The surface covered by the binder is a long helical face of a zinc-ribbon domain-containing protein from Eubacteriales. Aliphatic and small polar side chains alternate along most of it, and charged residues gather at one end. The binder is a 63-residue miniprotein with two helices.

Target sequence: MALIDDLKKATKNIAQKTGELVEISKLNLSISQEKDKVEKLYAEIGKAVYEQYKAGNDVGFSDKCAAIAEIENKIEELQQKIRELRNVKKCPSCGAEVEADTVYCPKCGTKQ

Starting binder: SPSLAETMEYNRQLERIQRRLIRINAAVEAGGETPRERRENPERPRRLLREVEELQREFRALQ

Computed backbone of the complex, before any changes:
């Protein structure tokens, strides 16, 4: 009786952690895909600038830069969701991950 | 209520799924996110995402 109850409790904890891992894995892979999109836009900007250079023209590329900024905002949203799932926060001074209830950053010493 | 044998089988299936997810997350973190690595392996994130979606389906089937 006590053995099966202990096993059932452990199994429920594993199931909860497994569900959290699924979500974290999907978010991390989505972040990787968004970064691939940024890399492709960098290549498009370079090609467009070079084609205009060959033609002797100076052209703006603000539309593509705006698209990059939007994608970087999306990446930060996904990273914030991951931090919330892990119950951590980012130190505003050095960027280290710390537990959500941390008072002083263990890396740089800044009060949270 | 489930028997001991049923609970052990359910736990074993959950642990298999969890181990695969842990390996996928470690692979993403260990591979870094350099622009060069992403360019040389463009199918890797999509392939890994398909594996996670399969594992999610397996996990939901156990629920």
């Amino acid at each position: 009786m006590a053995l099966i109850d202990d096993l059932k409790k452990a199994t429920k904890n594993i199931a909860q952690k497994t569900g959290e891992l699924v979500e974290i894995s999907k978010l991390n892979l989505s972040i990787s895909q968004e970064k691939d999109k940024v890399e492709k836009l960098y290549a498009e900007i370079g090609k467009a600038v070079y084609e205009q250079y060959k033609a002797g023209n100076d052209v703006g590329f603000s539309d593509k830069c705006a698209a990059i900024a939007e994608i970087e905002n999306k990446i930060e949203e996904l990273q914030q969701k991951i931090r919330e799932l892990r119950n951590v926060k980012k130190c505003p001074s050095c960027g280290a991950e710390v537990e959500a209830d941390t008072v002083y950053c263990p890396k740089c010493g800044t009060k949270q | 209520s489930p028997s001991l044998a049923e609970t052990m089988e359910y736990n074993r299936q959950l642990e298999r799924i969890q181990r695969r997810l842990i390996r996928i997350n470690a692979a993403v973190e260990a591979g870094g996110e350099t622009p060069r690595e992403r360019r040389e392996n463009p199918e890797r994130p999509r392939r890994l995402l398909r594996e996670v979606e399969e594992l999610q389906r397996e996990f939901r089937a156990l629920q």

Initially, the binder's first helix runs along the target from Ile4 to Leu29, and its second returns from around target Glu39 toward Ala15. All structures and binding effects described here are computed, with none measured. Each trial alters the parent, meaning the best design so far, and is compared with it.

With P45T/F59V, the first trial, the binder likely ranks alongside the parent. In its second helix, Pro45 lies against target Ser32, and Phe59 covers target Ala15, Thr18 and Gly19. The variant docks differently, with Thr45 against target Leu3, Ile4 and Leu7, and Val59 against Ile14. The tie therefore compares two arrangements and says little about either original contact. The parent stays.

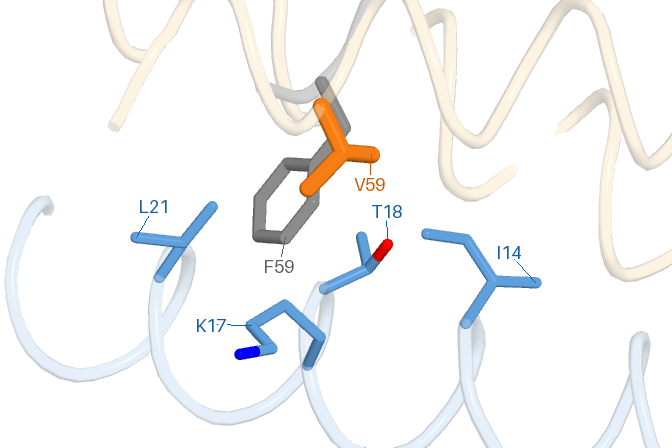
F59V near target Ile14, Lys17, Thr18 and Leu21, with the old binder laid onto the new pose; the old side chain is gray, the new one orange and the target's residues blue. In every panel, a dashed line is a polar contact in that particular model; the text follows the consensus of the predictions, so the two can differ.

The bottom line on N11A/I22R is improved predicted binding. Both replacements loosen their own contacts in the first helix: Ala11 loses the hydrogen bond from Asn11 to target Thr11, and Arg22 only grazes target Leu21, where Ile22 packed. The gains lie between them. Binder Leu14 reaches target Ile14, and binder Gln18 hydrogen-bonds to Thr18 and the Ile14 backbone. The helix may settle more closely, though neither replacement can be credited alone. This variant becomes the parent.

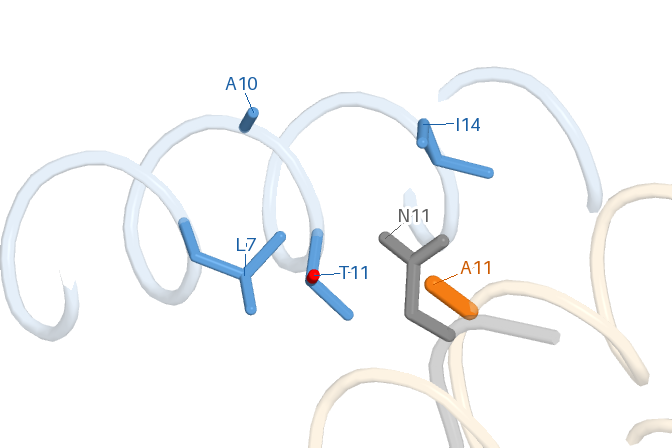
N11A with target Leu7, Ala10, Thr11 and Ile14.

Once the Q56W variant is considered, binding is expected to fall far below that of the parent. Gln56, in the binder's second helix, rests on target Val22 and hydrogen-bonds to Lys26. The tryptophan variant has no reliably modelled complex and is discarded. A rigid indole may fit poorly here, and it lacks the amide oxygen that can accept a bond from lysine.

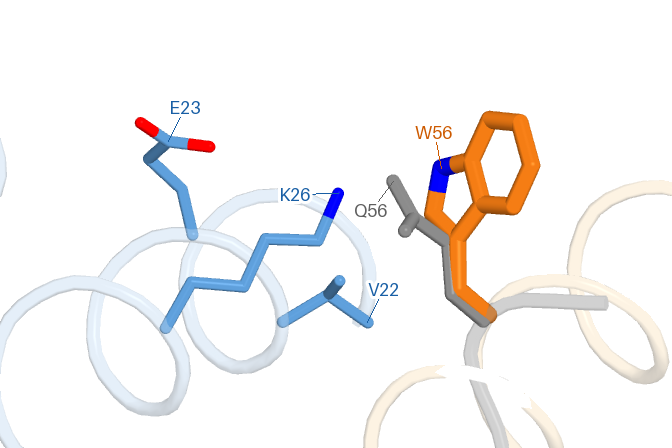
Q56W with target Val22, Glu23 and Lys26.

The F59V variant's affinity is estimated to be close to that of the parent. The binder again shifts, exchanging the contacts of Phe59 with target Ala15, Thr18 and Gly19 for one between Val59 and target Lys17. An aromatic ring thus seems dispensable, although valine does not simply take over its site. Phe59 is retained.

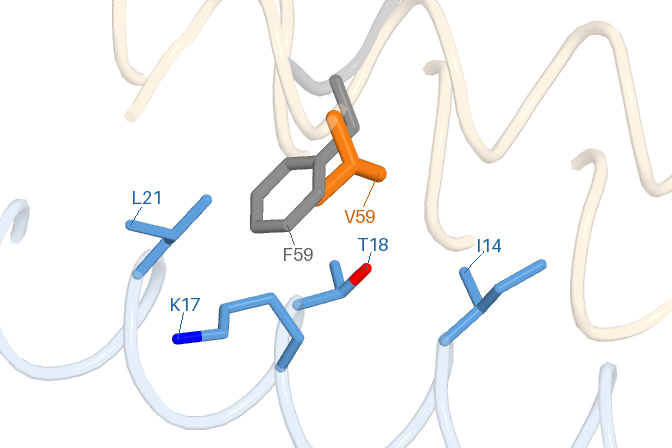
F59V near target Ile14, Lys17, Thr18 and Leu21, with the old binder laid onto the new pose.

Once L14Q/L49E is introduced, the design becomes a weaker binder in the model. Gln14 preserves the leucine's contacts with target Ile14 and Ala15 and adds a hydrogen bond to Thr18. In the second helix, Glu49 only brushes target Leu29 and Gln33, whereas Leu49 packed against Lys26 and Leu29. Binder Val28 and Leu48 also leave Leu29, while Val28 picks up target Asn28 and Arg22 meets target Leu21. Lost nonpolar cover may outweigh the new bond, but the two replacements cannot be separated. Both are dropped.

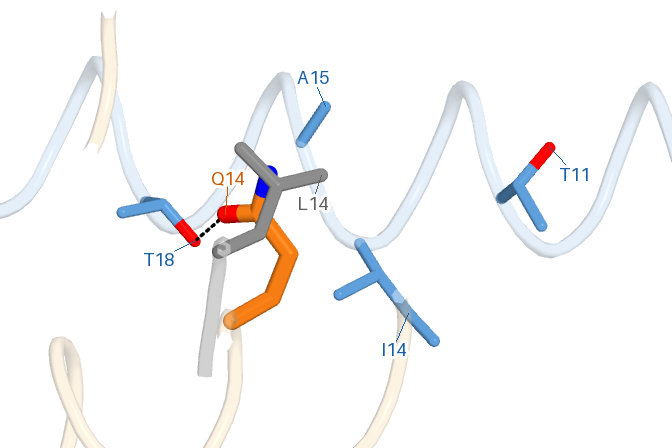
L14Q with target Thr11, Ile14, Ala15 and Thr18.

For this binder, P35K is predicted to be binding-neutral. Pro35, early in the second helix, lies at the fringe of the interface near target Glu39. Lysine could in principle pair with that carboxylate, but it makes no lasting contact with the target. Proximity alone does not produce a salt bridge, and the parent is unchanged.

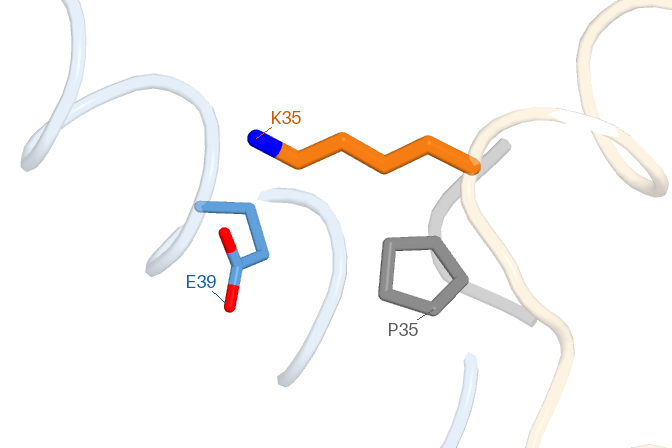
P35K with target Glu39.

With T7M/N25S, the binder likely ranks far below the parent. In the first helix, Thr7 packs against target Leu7, while Asn25 sits on target Ser25 and hydrogen-bonds to it and to Asn28. Methionine lengthens the first side chain, and serine shortens the second, perhaps beyond reach of its partners. No dependable docking emerges to distinguish these effects, and the pair is set aside.

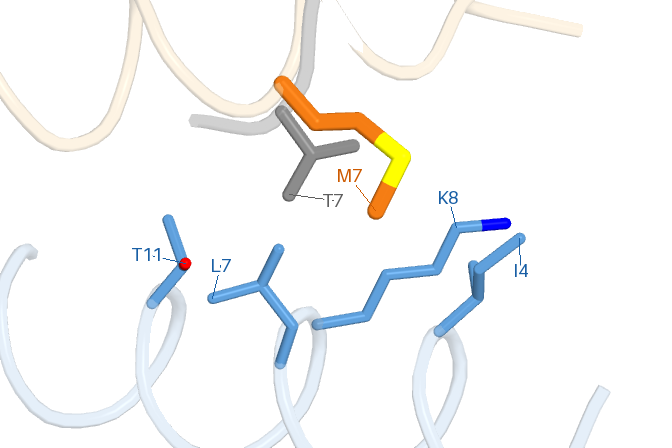
T7M near target Ile4, Leu7, Lys8 and Thr11, with the variant laid onto the earlier design's pose.

For L4D/Q63M, the bottom line is much poorer predicted binding. These positions lie at opposite ends of the binder: Leu4 packs against target Ile4, and the terminal Gln63 makes only glancing contact with target Ala15. The variant's placement is uncertain. A carboxylate facing a hydrocarbon patch is the more plausible liability, although methionine may contribute. Neither is kept.

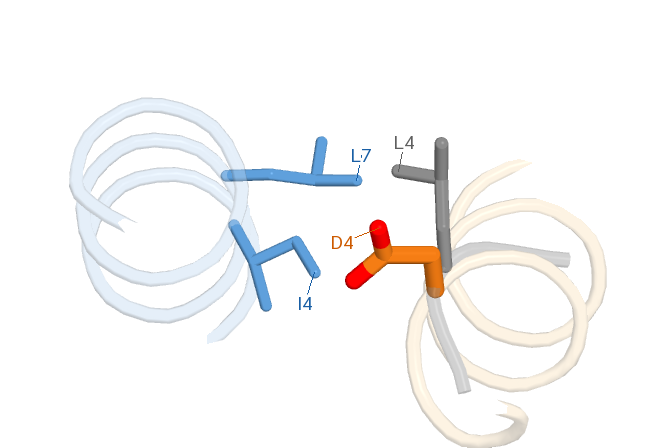
L4D near target Ile4 and Leu7, with the variant laid onto the earlier design's pose.

When F59G is considered, binding is expected to decrease relative to the parent. Glycine keeps no steady hold on the target patch of Ala15, Thr18 and Gly19. Binder Ile17 also loses target Thr18 and Val52 loses Leu29, although Arg22 gains target Leu21 and Val28 gains Asn28. Since valine is tolerated, position 59 may simply need some nonpolar bulk; glycine may also loosen the helix. The parent stands.

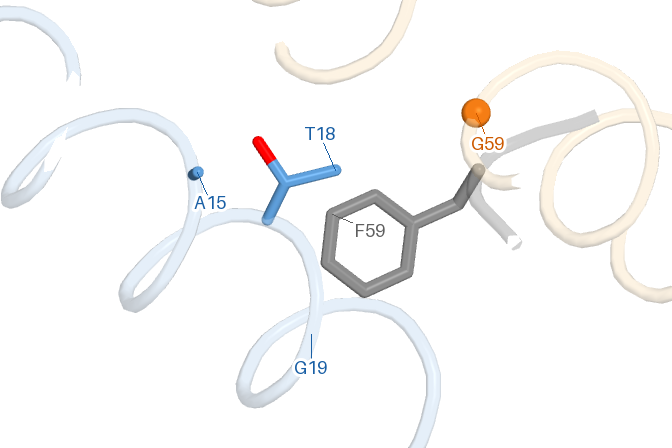
F59G with target Ala15, Thr18 and Gly19.

The affinity of A11T/L14I is estimated to be far lower than the parent's. Binder Ala11 just meets target Thr11, and Leu14, one turn along, packs against target Ile14 and Ala15. Both new residues branch at the beta carbon, crowding the backbone and suiting a helix less well. That could disturb the fit, but there is no trustworthy structure to show it. The variant is not carried forward.

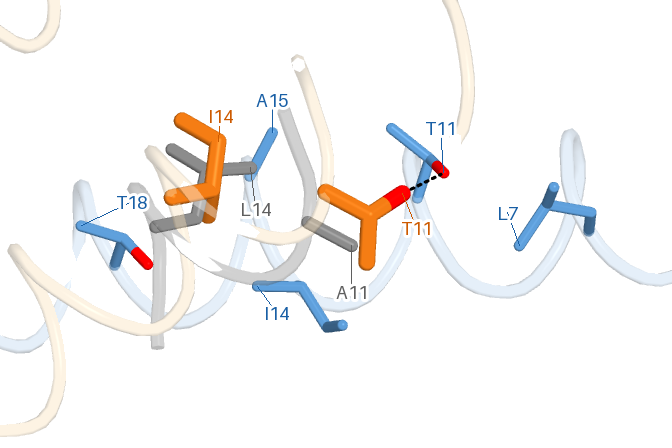
A11T/L14I with target Leu7, Thr11, Ile14, Ala15 and Thr18.

Once N25S/R46T is introduced, the design is predicted to be a much weaker binder. Serine again displaces the asparagine bonded to target Ser25 and Asn28, while threonine replaces a second-helix arginine that merely skims target Gln33. The complex cannot be placed with confidence, and the parent stays. Two large losses sharing N25S cast suspicion on serine, although it is never tested alone.

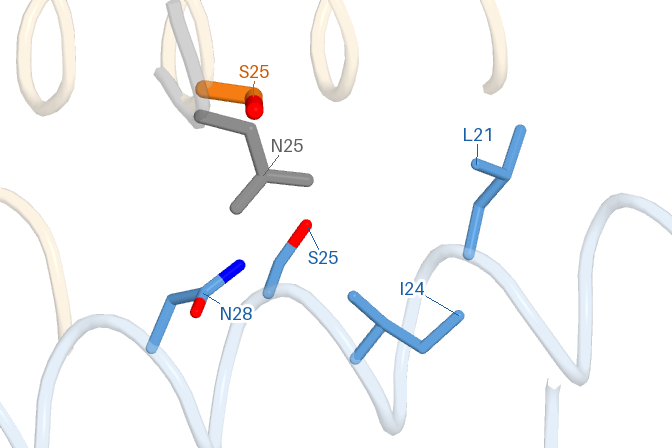
N25S with target Leu21, Ile24, Ser25 and Asn28.

In this binder, R38K appears neutral for computed binding. Arg38 of the second helix forms salt bridges with target Asp36 and Glu39, whereas the shorter lysine only approaches Asp36. The contacts do not explain the tie, though exposed ion pairs often contribute little and the positive charge is conserved. Arginine remains.

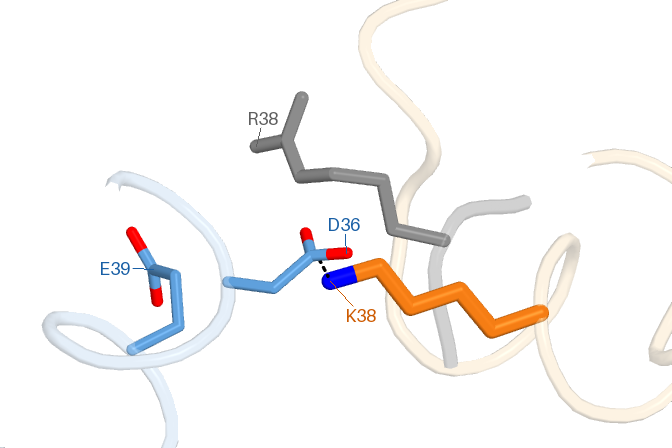
R38K with target Asp36 and Glu39.

With P42Q, the binder likely ranks above the parent. Pro42, in the second helix, hardly reaches target Asp36. Glutamine packs against target Leu29 and Ser32 and hydrogen-bonds to Ser32 and Asp36, its methylenes and amide suiting this boundary between nonpolar and polar surface. Removing proline may also regularize the helix. Elsewhere, binder Leu4 and Met8 gain target Leu7 and Arg22 gains target Leu21, while binder Ile17, Leu21 and Val28 lose target Thr18, Val22 and Leu29, respectively. The variant is the new parent.

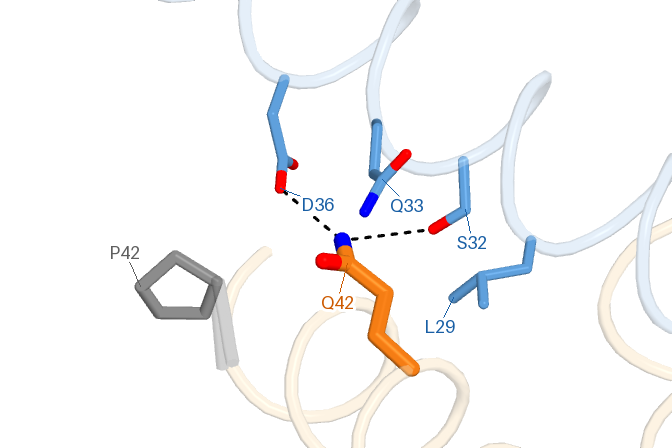
P42Q near target Leu29, Ser32, Gln33 and Asp36, with the old binder laid onto the new pose.

Q42A/Q56E comes down to much poorer predicted binding. Alanine surrenders the glutamine's hydrogen bonds to target Ser32 and Asp36 and scarcely reaches Leu29. Binder position 56, in this parent, has no persistent target contact as either glutamine or glutamate. Binder Arg38 trades packing on target Lys35 for a bond to Ser32, and Val52 loses target Val22. The loss of Gln42 is the likelier cause, though the added charge may matter. The parent is retained.

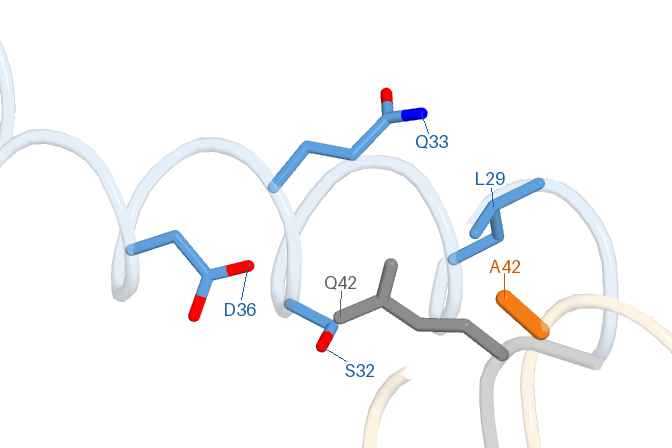
Q42A with target Leu29, Ser32, Gln33 and Asp36.

Once the E15L/P45T variant is considered, binding is expected to increase over the parent. In the first helix, Leu15 packs against target Ile14 as Glu15 did, but offers it an entirely nonpolar partner. Pro45 has by now lost regular contact with the target, and Thr45 lightly touches target Ser25. Binder Gln42 adds a hydrogen bond to the Ser32 backbone. Better hydrophobic matching, the removal of another helical proline, or both could be responsible. Both replacements pass into the parent.

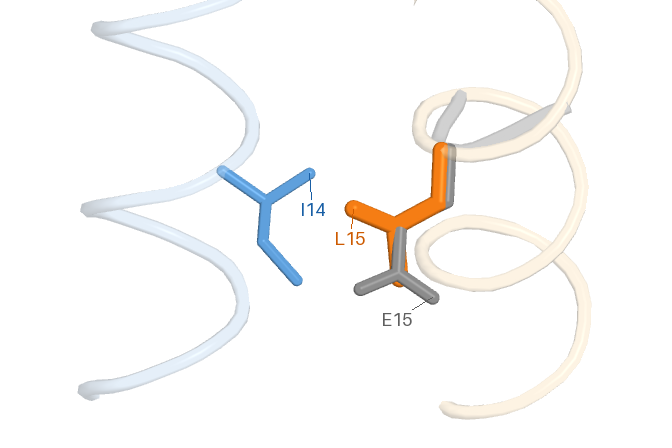
E15L near target Ile14, with the old binder laid onto the new pose.

The R38A/Q42L variant's affinity is estimated to be lower than that of the parent. Binder Arg38 packs against target Ser32 and Lys35 and pairs with Asp36, while Gln42 bonds to Ser32 and Asp36. Neither nonpolar substitute can form such bonds, and the binder moves, placing Ala38 on target Leu29 and Leu42 on Ser25 and Lys26. The polar pair probably helps set the register of the helices, and it is kept.

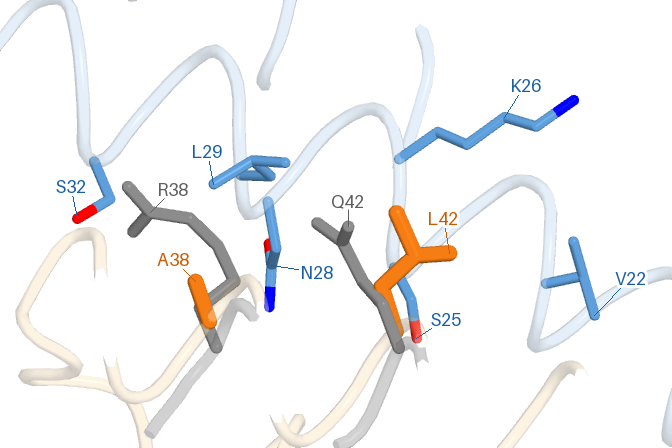
R38A/Q42L near target Val22, Ser25, Lys26, Asn28, Leu29 and Ser32, with the old binder laid onto the new pose.

Once N25L is introduced, the modelled binder is neither tighter nor weaker. Leucine gives up the hydrogen bonds to target Ser25 and Asn28 and packs against Ile24 and Asn28 instead, while binder Glu29 loses its contacts with Asn28. Packing apparently compensates for the polar bonds, suggesting that any fault of serine here lies in its small size. The parent keeps Asn25.

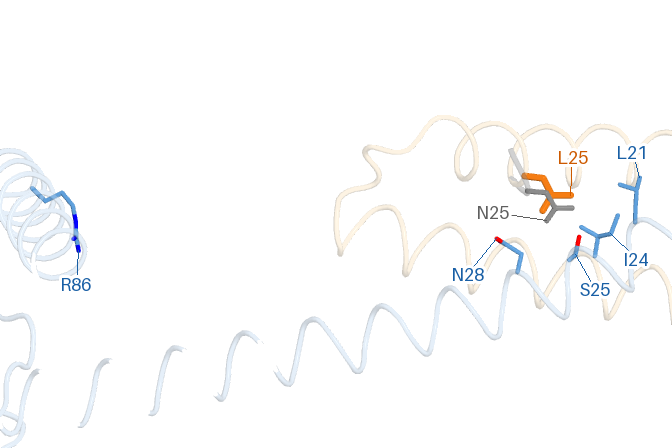
N25L with target Leu21, Ile24, Ser25, Asn28 and Arg86.

The best design overall carries N11A/E15L/I22R/P42Q/P45T. It is predicted to bind far better than the starting design, with a confidently modelled interface.

Final binder: SPSLAETMEYARQLLRIQRRLRRINAAVEAGGETPRERRENQERTRRLLREVEELQREFRALQ

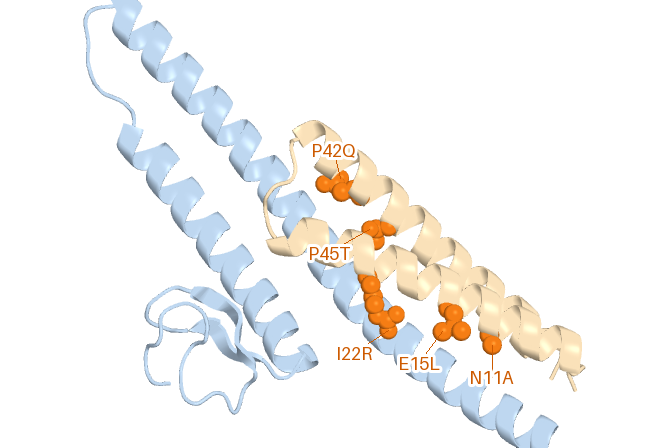
The whole final complex, with the target pale blue, the binder pale orange and the side chains that differ from the start as orange spheres.

Against this target, the predictions favor nonpolar cover along the helix, with polar anchors at particular points. Binder Leu4, Thr7 and Met8 cover target Leu7, Leu14 and Leu15 meet target Ile14, and Leu49 and Val52 meet target Val22. Binder Gln18 bonds to target Thr18 and the Ile14 backbone, and Glu29 pairs with target Arg86. The clearest single gain is glutamine at binder position 42, which reaches target Leu29, Ser32 and Asp36, supported by a basic residue at 38. Position 25 accepts a medium-sized side chain, asparagine or leucine, and position 59 accepts phenylalanine or valine, the latter with altered docking.

The predictions argue directly against tryptophan at binder position 56 and glycine at 59. With less certainty, since these replacements come in pairs, they disfavor serine at 25, acids at 4 and 49, glutamine at 14, beta-branching at 11 and 14, and stripping the polar groups from 38 and 42.